Interviewer: How does an antibody grip a surface where greasy methionines and alanines lie among acidic side chains and exposed backbone? That is the problem posed by this site on an ABM domain-containing protein from Rhodobacterales.

The target sequence is: MSKHVAEIVTFKLADGVSPADFTALMQRTEGFVRAQDGFVTRQLSQSEDGSWTDYVVWKDMATAQKVAQEFMQQDFTPEVMAAIAPDSASMRHEEVLWQMAP

The starting antibody Fv is: VH: EVQLQQSGAELVKPGASVKISCKASGYTFTNYVANWVKQSRGKSLEWIGYIDLIFGLTNYNQRFKGKATLTVDKSSSTAYIQLNSLTSEDSAVYYCARGDFVRGILLAYWGQGTSVTVSS VL: DIVMTQTTSSLSASLGDRVTISCRASQDIRNGLNWYQQKPDGTVKLLLYYSNKLYSGVPSRFSGSGSGTDYSLTISNLEPEDIATYYCQQSYSPPTTFGGGTKLEIK

A model of the two together, with the target as the first chain:
Amino acid sequence: MSKHVAEIVTFKLADGVSPADFTALMQRTEGFVRAQDGFVTRQLSQSEDGSWTDYVVWKDMATAQKVAQEFMQQDFTPEVMAAIAPDSASMRHEEVLWQMAP
Amino acid sequence: EVQLQQSGAELVKPGASVKISCKASGYTFTNYVANWVKQSRGKSLEWIGYIDLIFGLTNYNQRFKGKATLTVDKSSSTAYIQLNSLTSEDSAVYYCARGDFVRGILLAYWGQGTSVTVSS
Amino acid sequence: DIVMTQTTSSLSASLGDRVTISCRASQDIRNGLNWYQQKPDGTVKLLLYYSNKLYSGVPSRFSGSGSGTDYSLTISNLEPEDIATYYCQQSYSPPTTFGGGTKLEIK
Repeated sequence: MSKHVAEIVTFKLADGVSPADFTALMQRTEGFVRAQDGFVTRQLSQSEDGSWTDYVVWKDMATAQKVAQEFMQQDFTPEVMAAIAPDSASMRHEEVLWQMAP
Repeated sequence: EVQLQQSGAELVKPGASVKISCKASGYTFTNYVANWVKQSRGKSLEWIGYIDLIFGLTNYNQRFKGKATLTVDKSSSTAYIQLNSLTSEDSAVYYCARGDFVRGILLAYWGQGTSVTVSS
Repeated sequence: DIVMTQTTSSLSASLGDRVTISCRASQDIRNGLNWYQQKPDGTVKLLLYYSNKLYSGVPSRFSGSGSGTDYSLTISNLEPEDIATYYCQQSYSPPTTFGGGTKLEIK
């Protein structure tokens, strides 16, 4: 069984974007993400210093790659892009070595 | 400070190919998307396409499919454009520009431009 | 493709003036509009994004406004370094496209 891949995106919000508004905006992406065959789990969180993390687990790297390409074509994408501060985002991929769920 | 350094001017004959490099410095990471933009004399800017540095995925303006090939070397943070089957219509200044992966076409950082002149 | 139109191709103004540069999209672009400055030597800088958001390090005399299809860039208190050509770009729908540019000259 191939290992799942964690896709970890960290960023800051653009000026004037409230946490509540951003959370509602990102919830508009749910249908798109849920429809992906390789989707496993997703969490959106904020740290005390105002940094945000979008943590997604995919079944494989090929799924992460496909989703990145398709994300650019969605109706919510311009607004998501505008809500994130320029030059604040970074992304990494990590092999999931252990996972626990209810 | 982010800097994008492009390779030097090219004078080439019709039918030839040219490959332009764009090396980033001042970054601590290469999560960005490299864009290429053409500017012909007396004309506006035309977006050619981008390549992401995470997956190597490309997105081309339909107008440049078959003309341009975008590649990247992640270890050196260098993006490349190869222009094939050159004609006088390809004479222009070619810019690389980078945005972050979230806003791939927000061109926050630009190279100095590379002049390509196609003449017999 | 979305056509971006800058009807004024060239503009002359005096130092200290307030100038406004217009840009119109062929369809609603939902504030997916950015502004760039190209100096005479060819160097290009991002000024504003998402219609009216100022990019880091850009002087506050630059501002943007508009919505829907009609957008503008305003430069207050014009300075010598503002001699440049200004381009709008829509980033709403692929492929991203640019306006024809407005060249700003100082009298």

Designer: The structures and outcomes here are all predictions from modeled complexes, not measurements. H: and L: mark the antibody's heavy and light chains, target residues have no prefix, and numbering is sequential along each chain. Each trial is compared with the working design, the best one so far.

Interviewer: What comes of G to P at position H:104, in CDR-H3?

Designer: It is predicted to stabilize the complex and enters the working design. Neither residue makes a steady target contact at this stage. Elsewhere, L:Y55 settles against D87, while H:D100 loses its hydrogen bond to that residue's backbone. Proline may help by stiffening the loop, but the contacts alone don't explain the gain.

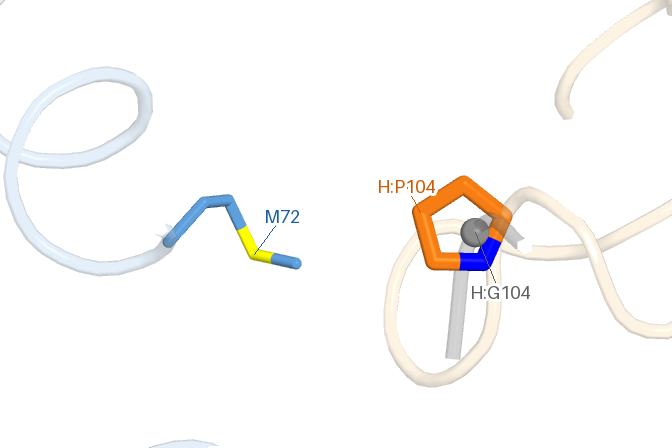
G to P at position H:104, with the old residue in gray, the new in orange and target M72 in blue. The close-ups each come from a single predicted structure, whose polar contacts are dashed; a bond that most other predictions lack is treated as absent in the text.

Interviewer: And V to A at position H:102, in the same loop?

Designer: Predicted stability is about the same, so valine stays. Alanine keeps the contact with I84 but loses M81. Gains elsewhere, including H:R103 against A82, may compensate.

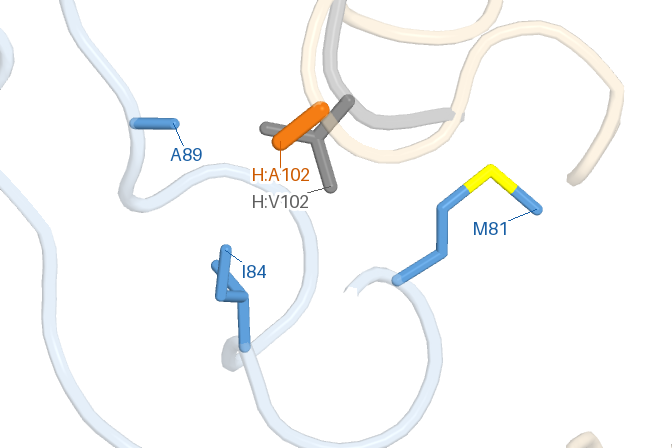
V to A at position H:102, with target M81, I84 and A89.

Interviewer: What about F to M at position H:101?

Designer: That replacement is predicted to destabilize the complex and is dropped. Phenylalanine lies against V9, A89, S90 and M91, whereas methionine finds no lasting contact. Both are hydrophobic, so the more flexible side chain may simply fail to settle on this patch.

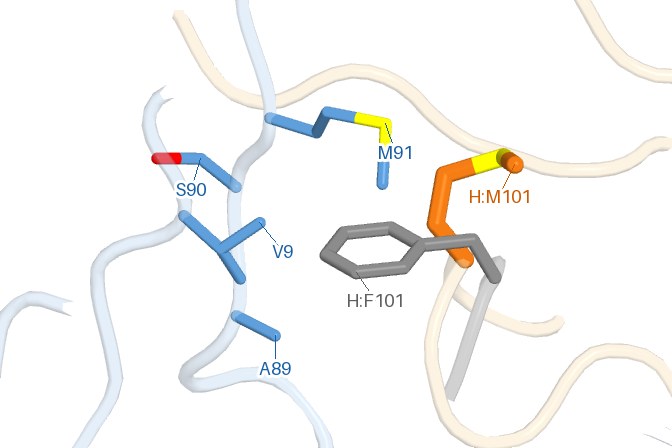
F to M at position H:101, with target V9, A89, S90 and M91.

Interviewer: Suppose F to Y at position H:55 comes with Y to Q at position L:55, each in its chain's second CDR.

Designer: A large destabilization is predicted, and neither is kept. H:Y55 retains the ring's contacts with M61, A64, Q65, A68 and H93, reaches M91, and adds hydrogen bonds to target E7 and H93. L:Q55 loses tyrosine's hydrogen bond and packing with D87 and only grazes P86. Either replacement could be responsible, and new hydrogen bonds evidently guarantee no overall gain.

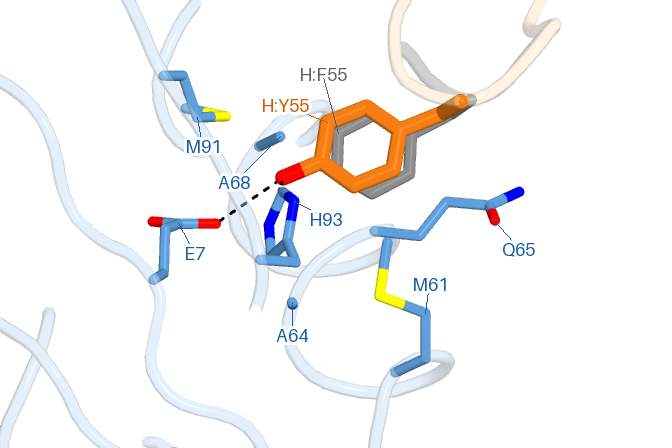
F to Y at position H:55, with target E7, M61, Q65, M91 and H93.

Interviewer: How does Y to H at position L:55 fare alone?

Designer: It is predicted to destabilize the complex, so tyrosine remains. The shorter histidine only brushes D87, giving up the hydrogen bond and close packing. H:Y109 gains a hydrogen bond to D87 without rescuing the design, which suggests that the reach of L:Y55 and its hydroxyl matters.

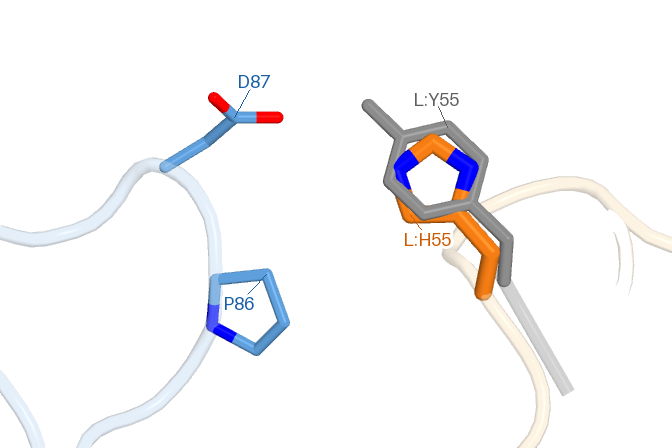
Y to H at position L:55, with target P86 and D87.

Interviewer: What of F to Y at position H:101 with Y to F at position L:55?

Designer: The complex is predicted to be destabilized, and both are discarded. H:Y101 covers the same patch as phenylalanine. L:F55 rests on P86 but has no hydroxyl to offer D87. That loss fits the other results at L:55, though a cost from H:Y101 cannot be excluded.

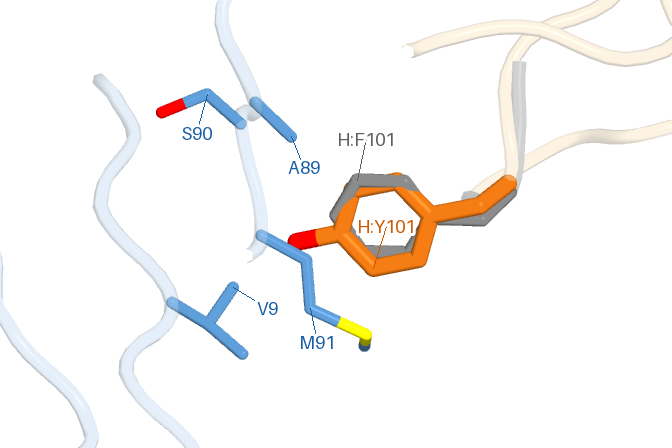
F to Y at position H:101, with target V9, A89, S90 and M91.

Interviewer: What does R to H at position H:103 do in CDR-H3?

Designer: It is predicted to stabilize the complex greatly and is carried forward. Arginine hydrogen-bonds to the backbone of M81, A82 and I84 and leans on P86. Histidine keeps the bonds to M81 and I84 and also nestles against both residues. Meanwhile H:P104 meets M81, L:Y92 meets P78, and H:D100 regains its backbone bond to D87. A compact polar ring plausibly satisfies the backbone while fitting the nonpolar surroundings more closely.

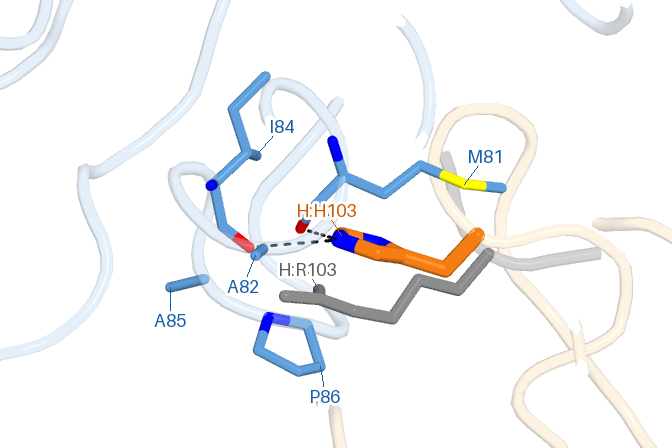
R to H at position H:103, with target M81, A82, I84 and P86.

Interviewer: And L to I at position H:57, in CDR-H2?

Designer: The prediction is essentially unchanged, and leucine stays. Both isomers lie against Q65 and Q69 on a target helix, which seems indifferent to where the side chain branches.

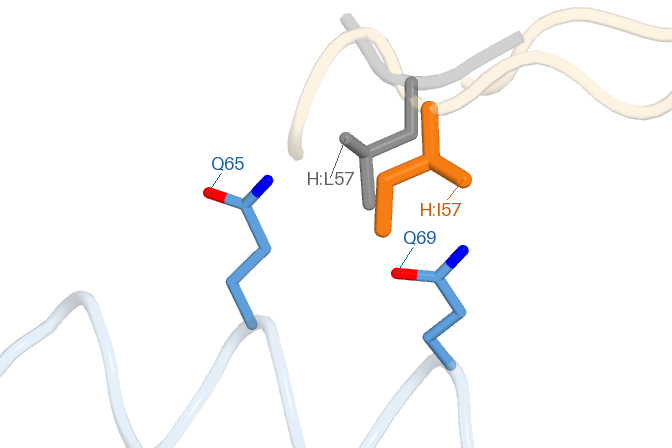
L to I at position H:57, with target Q65 and Q69.

Interviewer: How about I to L at position H:54, nearby?

Designer: Modeled stability holds level, so it isn't adopted. Isoleucine sits against M91, while leucine only skims target M91 and H93, and neighboring H:F55 loses contact with A64 and H93. The contacts don't explain why those losses cost so little.

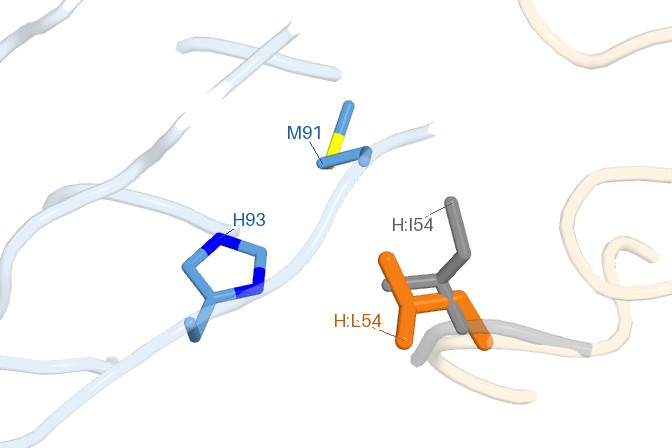
I to L at position H:54, with target M91 and H93.

Interviewer: What follows from F to I at position H:101 plus Y to L at position L:92, in CDR-L3?

Designer: Together they are predicted to stabilize the complex, and both join the working design. H:I101 holds A89, S90 and M91 but no longer reaches V9. L:L92 touches P78, as tyrosine does. Branched aliphatic side chains can evidently serve both patches, but the contacts offer no clear reason for the gain, and neither replacement can be credited alone.

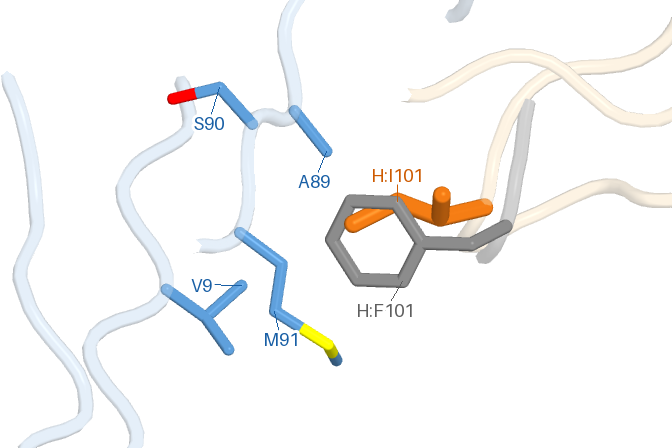
F to I at position H:101, with target V9, A89, S90 and M91.

Interviewer: What about I to V at position H:54?

Designer: No real change in stability is predicted, so isoleucine remains. The smaller valine trades packing against M91 for glancing contact with target M91 and H93, and H:I101 loses S90. As with leucine, a snug fit here appears dispensable.

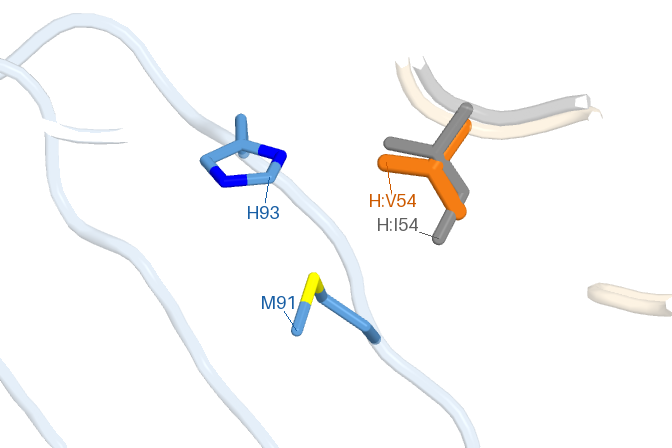
I to V at position H:54, with target M91 and H93.

Interviewer: And Y to S at position L:50, in CDR-L2?

Designer: It is predicted neither to stabilize nor to destabilize the complex, and tyrosine stays. The ring rests on A82, which serine scarcely reaches, so that contact probably contributes little.

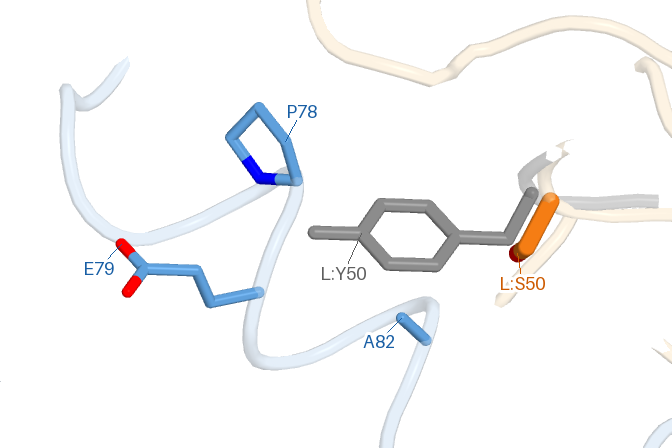
Y to S at position L:50, with target P78, E79 and A82.

Interviewer: What if I to V at position H:54 and L to I at position H:57 are combined?

Designer: The pair is predicted to be neutral and is set aside. H:V54 again loosens its hold on M91, H:I57 keeps Q65 and Q69, and H:F55 picks up M91, perhaps covering for its smaller neighbor.

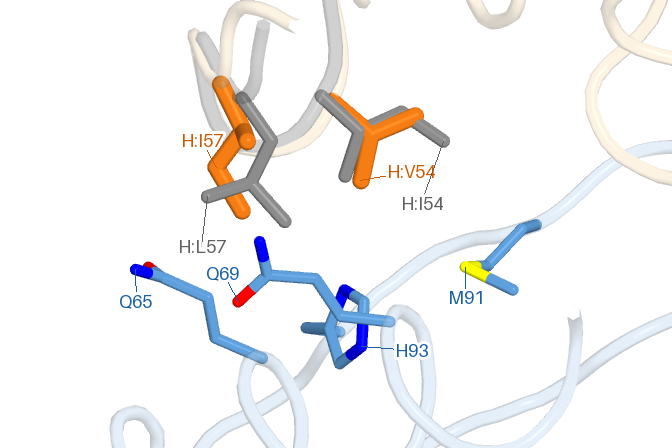
I to V at position H:54 and L to I at position H:57, with target Q65, Q69, M91 and H93.

Interviewer: How does F to L at position H:55 fare with G to D at position H:56?

Designer: Computed stability stays about where it is, and neither is kept. Leucine gives up the ring's packing with M61, A64 and Q65, retains target A68 and H93, and adds M91 and a backbone hydrogen bond with Q65. H:D56 grazes Q65, where glycine has no steady contact. Elsewhere, H:N31 loses its bond to the M91 backbone and H:D100 moves against D87. The gains and losses may cancel.

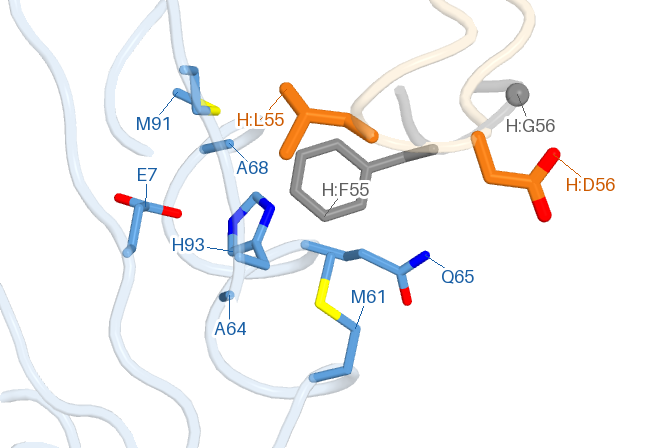
F to L at position H:55 and G to D at position H:56, with target M61, A64, Q65, A68, M91 and H93.

Interviewer: What comes of H to M at position H:103?

Designer: It is predicted to destabilize the complex severely, so histidine stays. Methionine touches M81 and P86, but its side chain cannot donate hydrogen bonds to the M81 and I84 backbone. Packing against I84 disappears too, as does that of L:Y55 against D87. Hydrophobic bulk alone seems insufficient here.

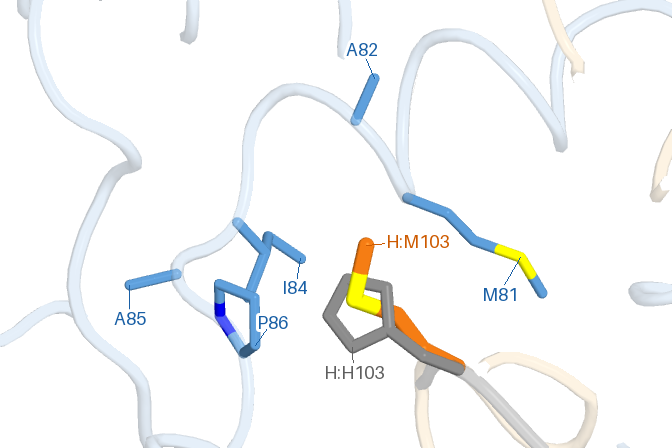
H to M at position H:103, with target M81, I84 and P86.

Interviewer: And V to I at position H:102?

Designer: The complex is predicted to be about as stable as before, and valine is retained. Both contact M81, I84 and A89, so the extra carbon finds no new partner.

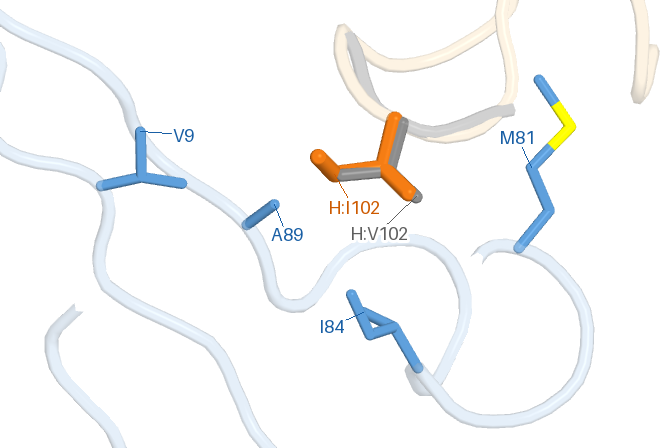
V to I at position H:102, with target V9, M81, I84 and A89.

Interviewer: What about L to I at position H:57 with L to F at position H:107?

Designer: This trial leaves predicted stability much the same, and the working design stands. H:I57 preserves the contacts with Q65 and Q69, while neither residue at H:107, in CDR-H3, steadily engages the target.

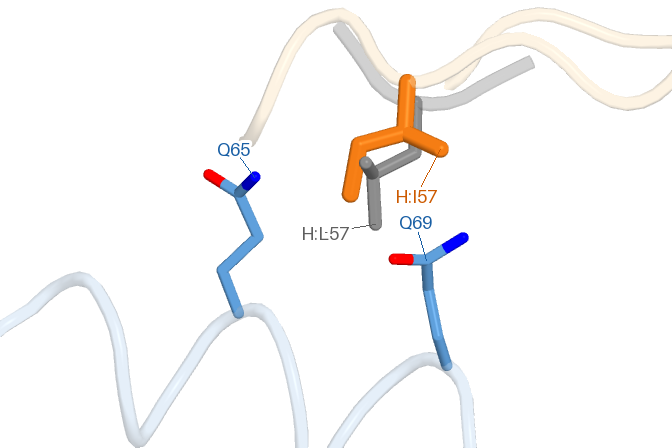
L to I at position H:57, with target Q65 and Q69.

Interviewer: What does F to N at position H:29 do in CDR-H1?

Designer: Its predicted effect is neutral, so it isn't adopted. Phenylalanine has no steady target contact, and asparagine just brushes A89 and S90. H:T30 gains contact with D87 and A89 and a bond to the D87 backbone, but H:N31 loses its bond to M91 and H:I101 loses S90. The loop seems to exchange one foothold for another.

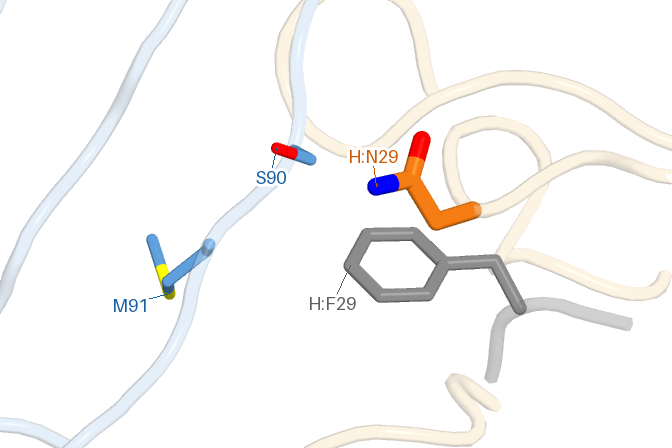
F to N at position H:29, with target S90 and M91.

Interviewer: Which design comes out best overall?

Designer: The one combining F to I at position H:101, R to H at position H:103, G to P at position H:104 and Y to L at position L:92. Its complex is predicted to be far more stable than the starting one, with a confidently modeled interface in which H:P104 touches M72.

Its sequence is: VH: EVQLQQSGAELVKPGASVKISCKASGYTFTNYVANWVKQSRGKSLEWIGYIDLIFGLTNYNQRFKGKATLTVDKSSSTAYIQLNSLTSEDSAVYYCARGDIVHPILLAYWGQGTSVTVSS VL: DIVMTQTTSSLSASLGDRVTISCRASQDIRNGLNWYQQKPDGTVKLLLYYSNKLYSGVPSRFSGSGSGTDYSLTISNLEPEDIATYYCQQSLSPPTTFGGGTKLEIK

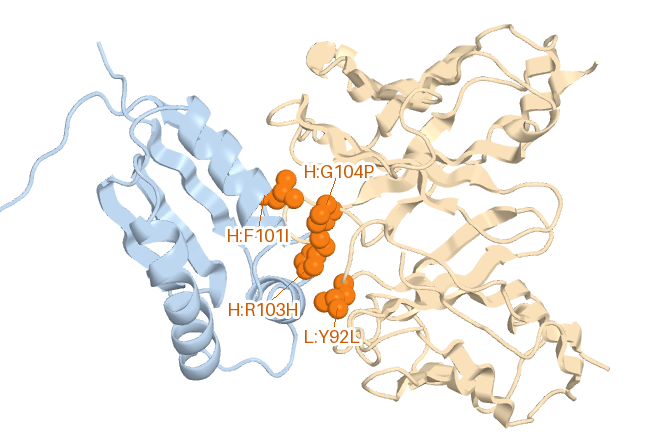
The whole final complex, with the target pale blue, the binder pale orange and the side chains that differ from the start as orange spheres.

Interviewer: So what does this target want from a binder?

Designer: The predictions favor well-placed hydrogen-bond donors amid nonpolar packing. The clearest are histidine at H:103, which both bonds to and fits against M81 and I84, and tyrosine at L:55, which reaches D87. They also favor proline at H:104 and, as a pair, isoleucine at H:101 against A89 through M91 with leucine at L:92 against P78.

Hydrophobic residues at H:54, H:55, H:57 and H:102 fill out the interface with some latitude in shape, and L:50 tolerates losing its ring. The predictions argue against methionine at H:101 or H:103, and against giving up the L:55 tyrosine, since every trial that removes it fares worse.